The target is a DUF2624 family protein from Lysinibacillus.

Target sequence: MKQFELIEAFLSMSDKEIVNYAKQYDVHLSVQEVRSLRPLVHRANITWIITGIPNSFLRDVEQIIGRKKLKKLLQYYDLYKQK

Starting minibinder sequence: SISTIELFGVRVIVEEIYEGGELDYIIVTLIDKKGNSFSITIYPSLSYKEIIEKLEKKLKSLPEGSSLYKALDEIIERFKIADFIELLNQ

Predicted complex (target, then binder):
Amino acid sequence: MKQFELIEAFLSMSDKEIVNYAKQYDVHLSVQEVRSLRPLVHRANITWIITGIPNSFLRDVEQIIGRKKLKKLLQYYDLYKQK
Amino acid sequence: SISTIELFGVRVIVEEIYEGGELDYIIVTLIDKKGNSFSITIYPSLSYKEIIEKLEKKLKSLPEGSSLYKALDEIIERFKIADFIELLNQ
Repeated sequence: MKQFELIEAFLSMSDKEIVNYAKQYDVHLSVQEVRSLRPLVHRANITWIITGIPNSFLRDVEQIIGRKKLKKLLQYYDLYKQK
Repeated sequence: SISTIELFGVRVIVEEIYEGGELDYIIVTLIDKKGNSFSITIYPSLSYKEIIEKLEKKLKSLPEGSSLYKALDEIIERFKIADFIELLNQ
């Protein structure tokens, strides 16, 4: 599962590695932003397969990284949601 | 926690049950507009294939064309997509 793979990769990577990984998708995260995202990523679970990504999670991510970066991340998620 | 979505006029309620701060299982409840309902327990330790099998057994008990059937069938498709993506990443 693409979102599951991203979650596990995130949890296994250092902050700097995550910053470098996000650059491949033209998303420029600071180390501080990465650290703020870590507690949110731990909340992902099997429920999201049924419900999709909750709006509350998206709002929390937006507060950390801003709308522009969130929109870029969501375009990759939209490819996953397309059937 | 409790999450709610709507599929084909069916309310889908997902309740997360935690044990010791870790997710133990979820309860998925489907309720149509007339109040007909059922619940299914899903354990995260089950593979996607096992979850799909459990859901398909319930689907067979529902009238084809009913809103409950359509809603459960959509949920099954979401797990099938998740299973396919997981296979591609192995």

All structures and effects on binding described here are a computer model's predictions, not measurements.

Q: Is the binder variant P44G+Y48L+N89F predicted to be affinity-enhancing, affinity-reducing or neutral relative to the starting design?

A: Affinity-enhancing. Neither P44 nor N89 keeps a steady hold on the target, whereas the G44 backbone hydrogen-bonds to target Q3 and F89 settles against target L6, Y21, Y25 and Y80. Binder position 48 moves from target I49 to Q3. A phenyl ring plausibly suits the leucine and tyrosine patch better than a small amide, though its share of the gain is not isolated. All three substitutions carry forward.

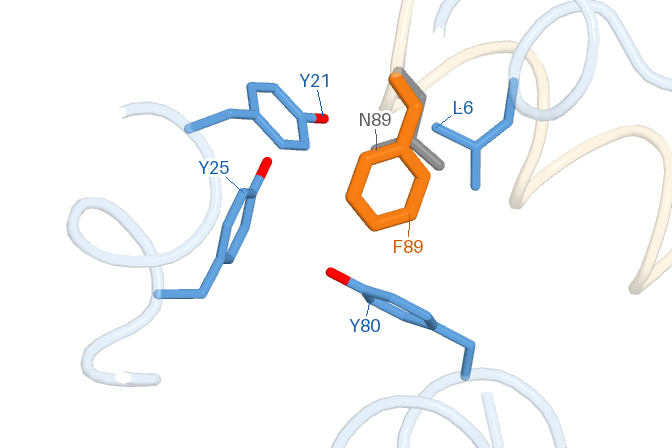
N89F near target L6, Y21, Y25 and Y80, with the old binder laid onto the new pose, the old side chain gray, the new one orange and target residues blue. Here and below, any dashes link polar atoms that lie close in one sampled model; the description keeps to bonds found in a majority of the models.

Q: What would you expect if V28I+I81F+F89K were applied to the best design so far?

A: Expect weaker binding, likely. Beforehand, binder V28 touches target I50, I81 touches target K81, and F89 occupies the tyrosine-rich patch. The variant cannot be placed reliably, so its contacts are unknown. Putting a charge on that largely nonpolar patch is one possible cause.

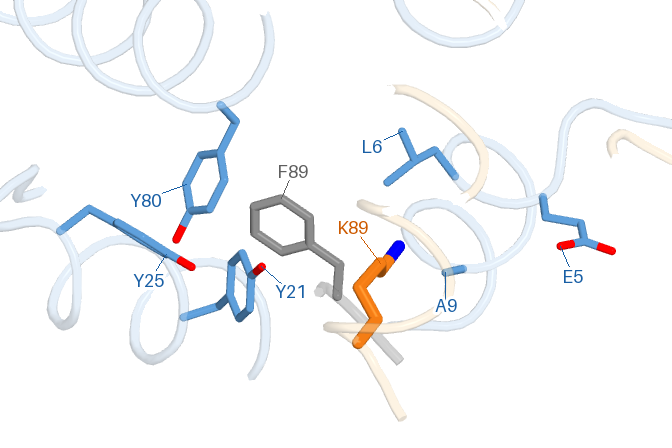
F89K with target L6, Y21, Y25 and Y80.

Q: Is I75R+I85Q predicted to improve on the best design so far?

A: No, it is a large step backward. Binder I75 rests on target I50, and I85 on target Y77 and Y80. With both replaced, no dependable pose emerges, suggesting that at least one of these sites needs a nonpolar side chain.

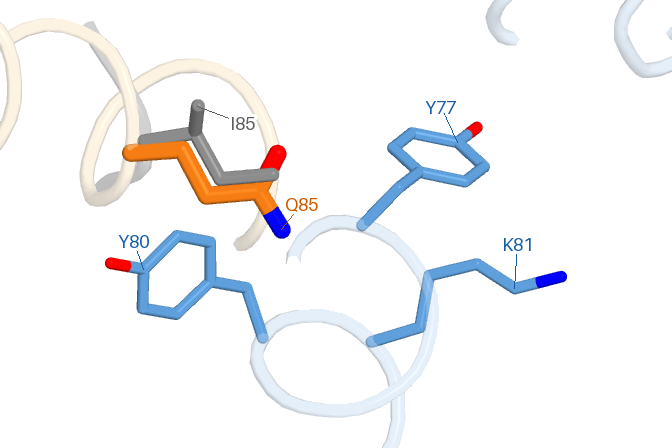
I85Q near target Y77, Y80 and K81, with the variant laid onto the earlier design's pose.

Q: Would dropping V28A+I81Q+L87K from the panel mean missing a better binder?

A: Yes, it is predicted to bind far better. Where I81 leans on target K81, Q81 lies against target Y77 and Y80 and hydrogen-bonds to the Y77 backbone, which isoleucine's side chain cannot do. A28 only grazes target I50, and position 87 still has no steady contact.

Binder E77 gains a hydrogen bond to target Y80 and binder K80 packs against that tyrosine, while binder I85, L88 and F89 leave it. Glutamine may anchor this rearrangement of the binder's second helix, though it is not tested alone. All three substitutions are kept.

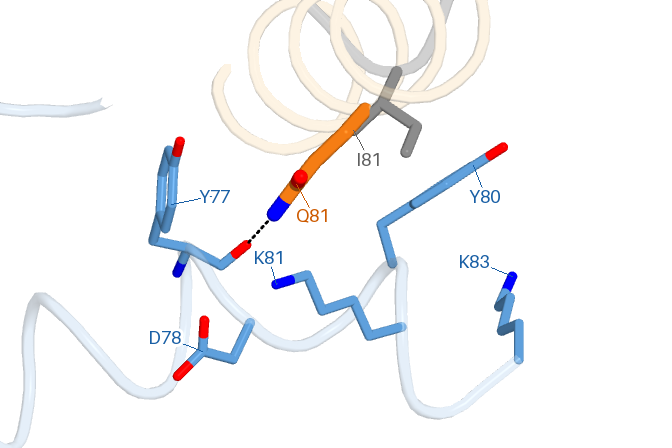
I81Q with target Y77, Y80 and K81.

Q: How would you classify the predicted effect of Y43D+F89Y on affinity?

A: Strongly affinity-reducing. Binder position 43, on the fourth strand, loses its backbone hydrogen bond to target Q3. F89 by now contacts target L6, Y25 and Y76 and bonds through its backbone to target Y21, but Y89 retains only L6. The added hydroxyl may fit this patch poorly, or the loosening around target Q3 may matter more.

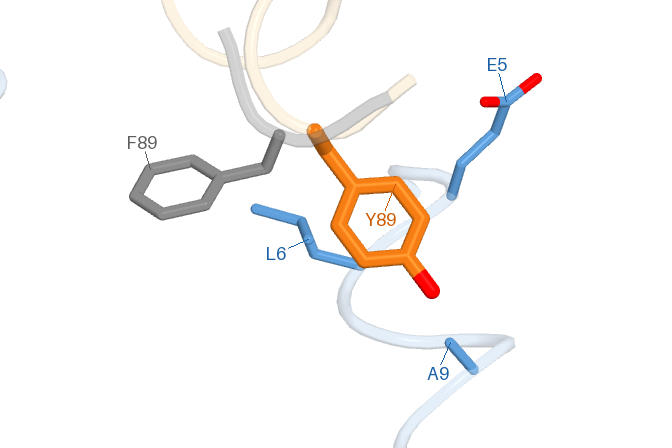
F89Y near target E5, L6 and A9, with the old binder laid onto the new pose.

Q: What should happen to binding with L46N+F84Y+E86D?

A: Expect it to weaken. N46 preserves the binder loop's backbone bond to target Q3. D86 still bonds to the backbone of target E5 and L6, though its packing shifts from target F4 and L6 to F4 and E5. Y84 meets target K83 instead of L79 and Y80, and binder E77 loses its bond to Y80. A poorer grip around that tyrosine could explain the decline.

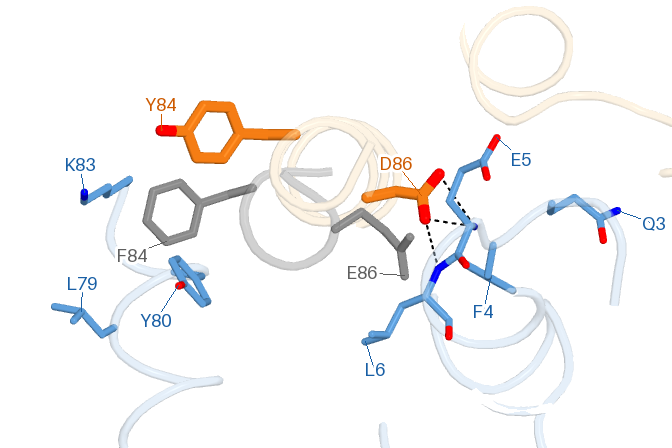
E86D and F84Y with target F4, E5, L6, L79, Y80 and K83.

Q: Do the predictions put I31K+Q81L+F89N ahead of the best design so far?

A: No, far behind. L81 touches target K81, giving up glutamine's packing on target Y77 and Y80 and its bond to the Y77 backbone. N89 reaches target L6 and Y21 but lacks the ring's contacts with Y25 and Y76. Binder position 31 has no lasting contact either way, so the helix substitutions are the likelier causes.

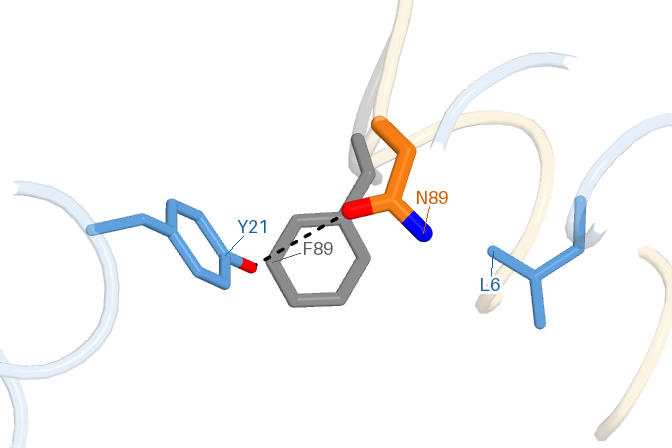
F89N near target L6 and Y21, with the old binder laid onto the new pose.

Q: If E77I+I85T were left out, would a better binder be lost?

A: No, predicted binding declines sharply. I77 cannot make glutamate's hydrogen bond to target Y80. The smaller, more polar T85 loses isoleucine's contact with target Y77 and only brushes Y80. Binder Q81 also lets go of Y77, which suggests that these neighboring contacts support one another.

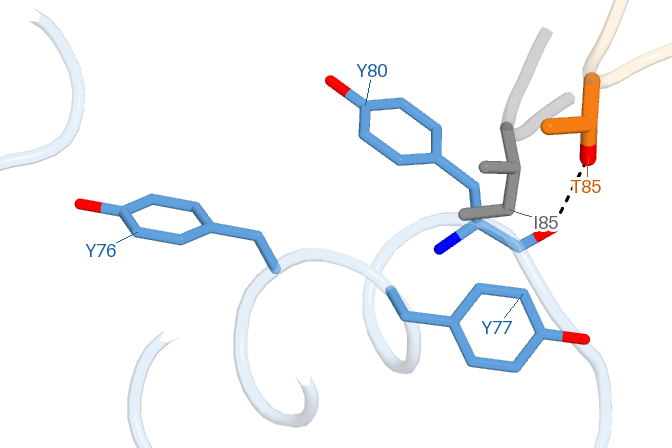
I85T with target Y76, Y77 and Y80.

Q: Is I5L+E77S+L88A expected to raise affinity, lower it or leave it unchanged?

A: Lower it. On the first strand, L5 covers target I50 and T51 as I5 does. A88 packs against target Y80, whereas L88 only skims target Y25, Y76 and L79. S77 loses the bond to target Y80, perhaps because serine is too short, and binder Q81 again loses its bond to the backbone of target Y77.

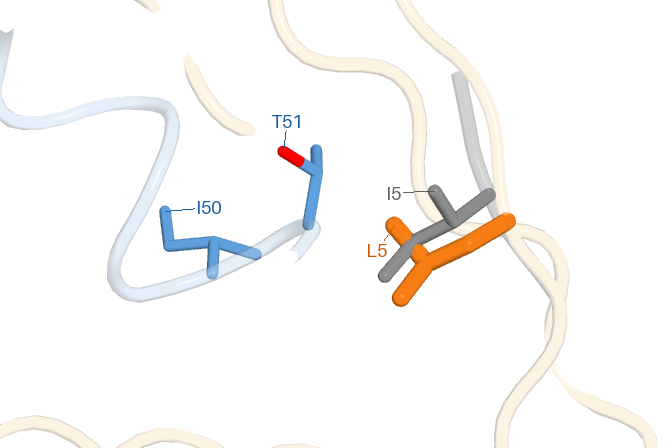
I5L with target I50 and T51.

Q: What would you expect from E19R+Q81I+F84M?

A: Expect much weaker binding. Isoleucine at binder position 81 returns to target K81, abandoning Y77 and Y80. M84 holds neither target L79 nor Y80, perhaps because a flexible chain is a poor stand-in for a flat ring. Binder L46 and L48 also release target Q3, while position 19 has no steady contact before or after.

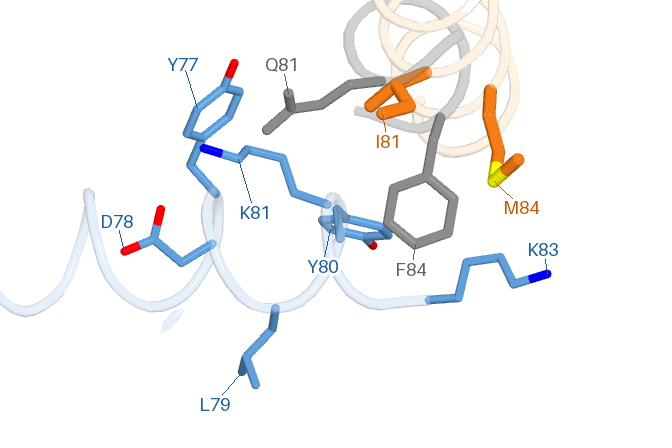
Q81I and F84M with target Y77, L79, Y80 and K81.

Q: Is Y43N+L46E+L48F a predicted improvement?

A: No, a step backward. Binder positions 43 and 46 lose their backbone bonds to target Q3 and scarcely reach it. F48 trades Q3 for target F4, I46 and I49, and binder I51 leaves Q3 too. The new nonpolar packing apparently fails to make up for the lost contacts around that glutamine.

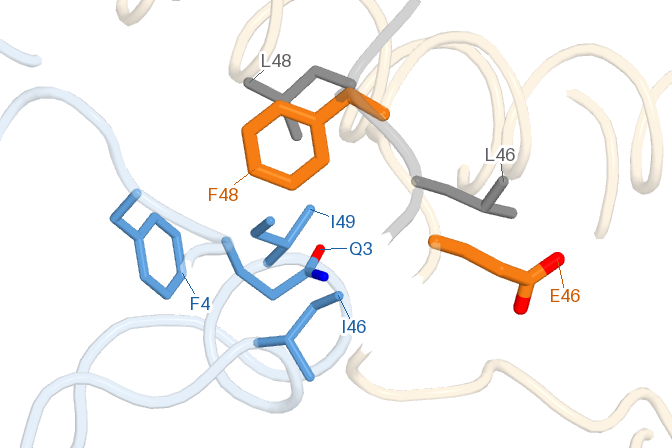
L48F and L46E with target Q3, F4, I46 and I49.

Q: Would setting aside S3Q+F79L mean overlooking a better binder?

A: No, modelled binding is far weaker, and the variant has no trustworthy pose. Binder S3 only grazes target T47 and T51, but F79 sits against target I46, I49 and I50. Leucine, although hydrophobic, may be too small to cover that cluster, though S3Q could also contribute.

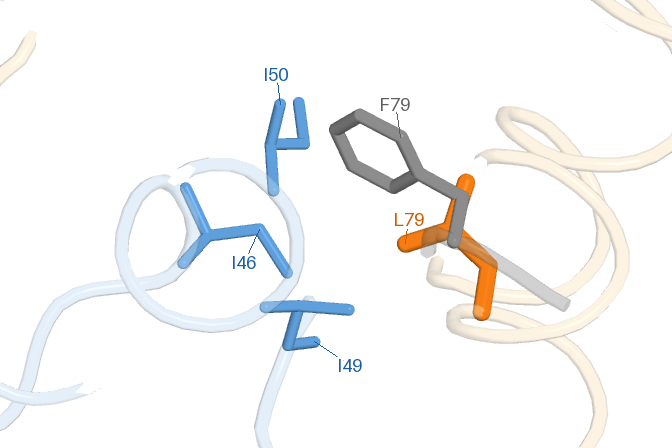
F79L with target I46, I49 and I50.

Q: Does R78K+F79H+I85D enhance, reduce or preserve predicted affinity?

A: It reduces it greatly. Binder R78 lies on target I49 and bonds to the I50 backbone, F79 covers the isoleucine cluster, and I85 meets target Y77. The variant's placement is too uncertain to show new contacts, but polar histidine and charged aspartate probably suit those surfaces poorly.

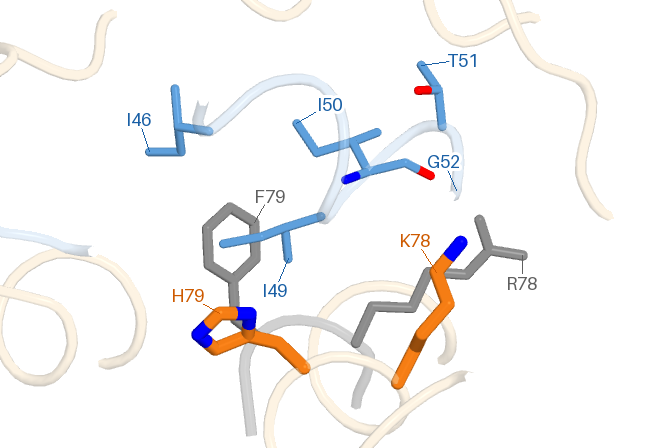
F79H and R78K near target I46, I49 and I50, with the variant laid onto the earlier design's pose.

Q: How would you expect A28N+F79E+E86T to fare against the target?

A: Expect far weaker binding, with no reliable pose. A28 has little contact with target I50 to lose. However, F79E puts a charge where a ring meets the target's isoleucines, and E86T removes the carboxylate that bonds to the backbone of target E5 and L6. Either could be costly.

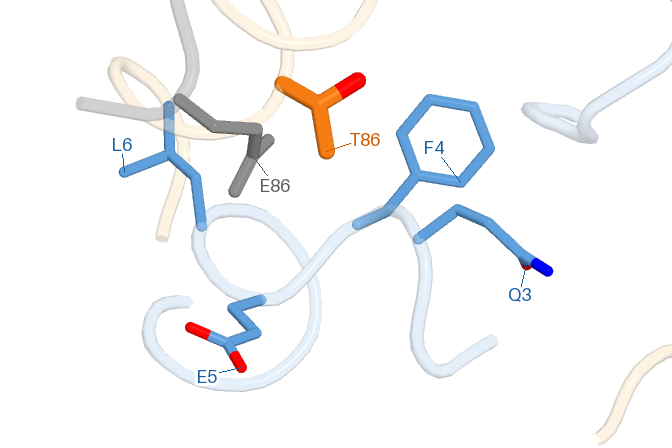
E86T near target F4, E5 and L6, with the variant laid onto the earlier design's pose.

Q: Is V14L+F84D predicted to outperform the best design so far?

A: No, it falls behind. L14, on the second strand, keeps valine's contacts with target T47 and I50. D84 loses the ring's packing against target L79 and Y80 and hardly reaches K83, while binder E77 and K80 also part from target Y80. The loss at position 84 seems the likelier cause.

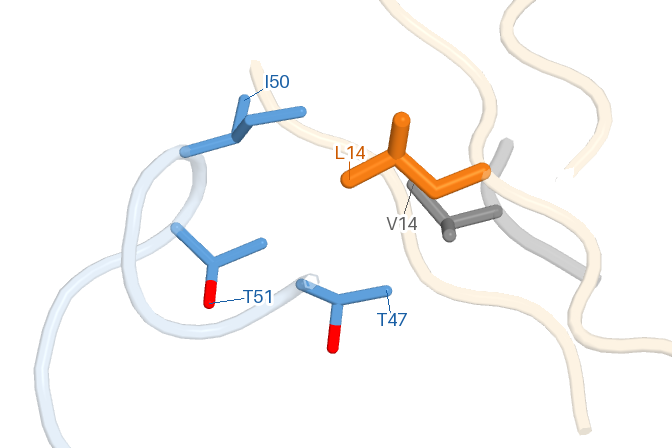
V14L with target T47, I50 and T51.

Q: Would discarding V14I+D83Y mean passing up a better binder?

A: Yes, it is predicted to bind better. I14 meets the same target residues as valine, T47 and I50, and neither D83 nor Y83 steadily touches the target. Binder Y18 gains a hydrogen bond to target N45 and R78 adds packing on target I50, while binder L23 leaves target M1. Isoleucine may fill its site more snugly, but the contacts do not settle which substitution helps. Both carry forward.

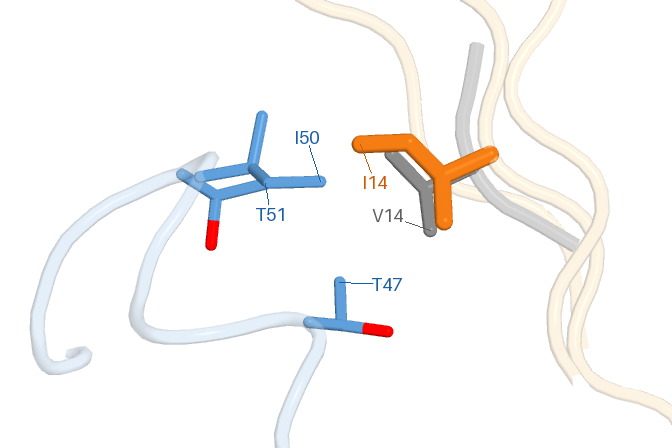
V14I with target T47, I50 and T51.

Q: Would you class E77M+E86Q as affinity-enhancing, affinity-reducing or neutral?

A: Strongly affinity-reducing, by prediction. M77 loses the hydrogen bond to target Y80. Q86 still touches target E5 and L6 but loses F4 and the bonds to their backbone. It also removes a negative charge close to target E5, yet any relief seems outweighed, possibly because a carboxylate accepts backbone hydrogen bonds better than an amide does.

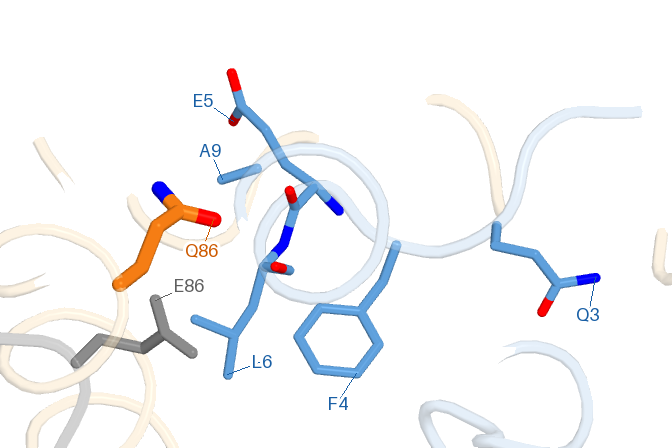
E86Q with target F4, E5 and L6.

The best design overall carries V14I+V28A+P44G+Y48L+I81Q+D83Y+L87K+N89F. It is predicted to bind far better than the starting design, with a confidently modelled interface.

Final sequence: SISTIELFGVRVIIEEIYEGGELDYIIATLIDKKGNSFSITIYGSLSLKEIIEKLEKKLKSLPEGSSLYKALDEIIERFKQAYFIEKLFQ

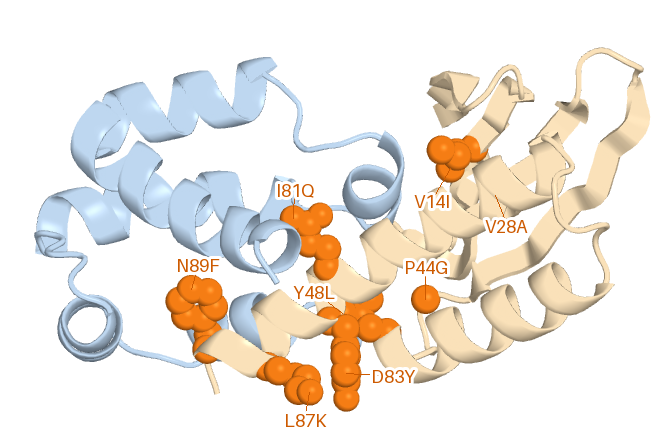
The final complex, with the target pale blue, the binder pale orange and side chains that differ from the start as orange spheres.

The predictions favor a binder that covers target I46, I49 and I50 with nonpolar side chains: phenylalanine at 79, supported by I5, I14, I26, I75 and A82. Along the second helix they favor F84 against target L79 and Y80, I85 against target Y77, and F89 against target L6, Y25 and Y76.

They also favor well-placed hydrogen bonds: binder E77 to target Y80, R78 to the backbone of target I50, Q81 to that of target Y77, and E86 to that of target E5 and L6. Binder E16 and Y18 bond to target N45, and the backbone of binder G44 and L46 holds target Q3, with L48 and I51 packed alongside.

Because every trial combines substitutions, preferences at single positions remain inferences. The predictions argue against polar residues at binder positions 75 and 85, nonpolar ones at 81, losing the glutamates at 77 and 86, and replacing F79, F84 or F89, even with the similar side chains tried here.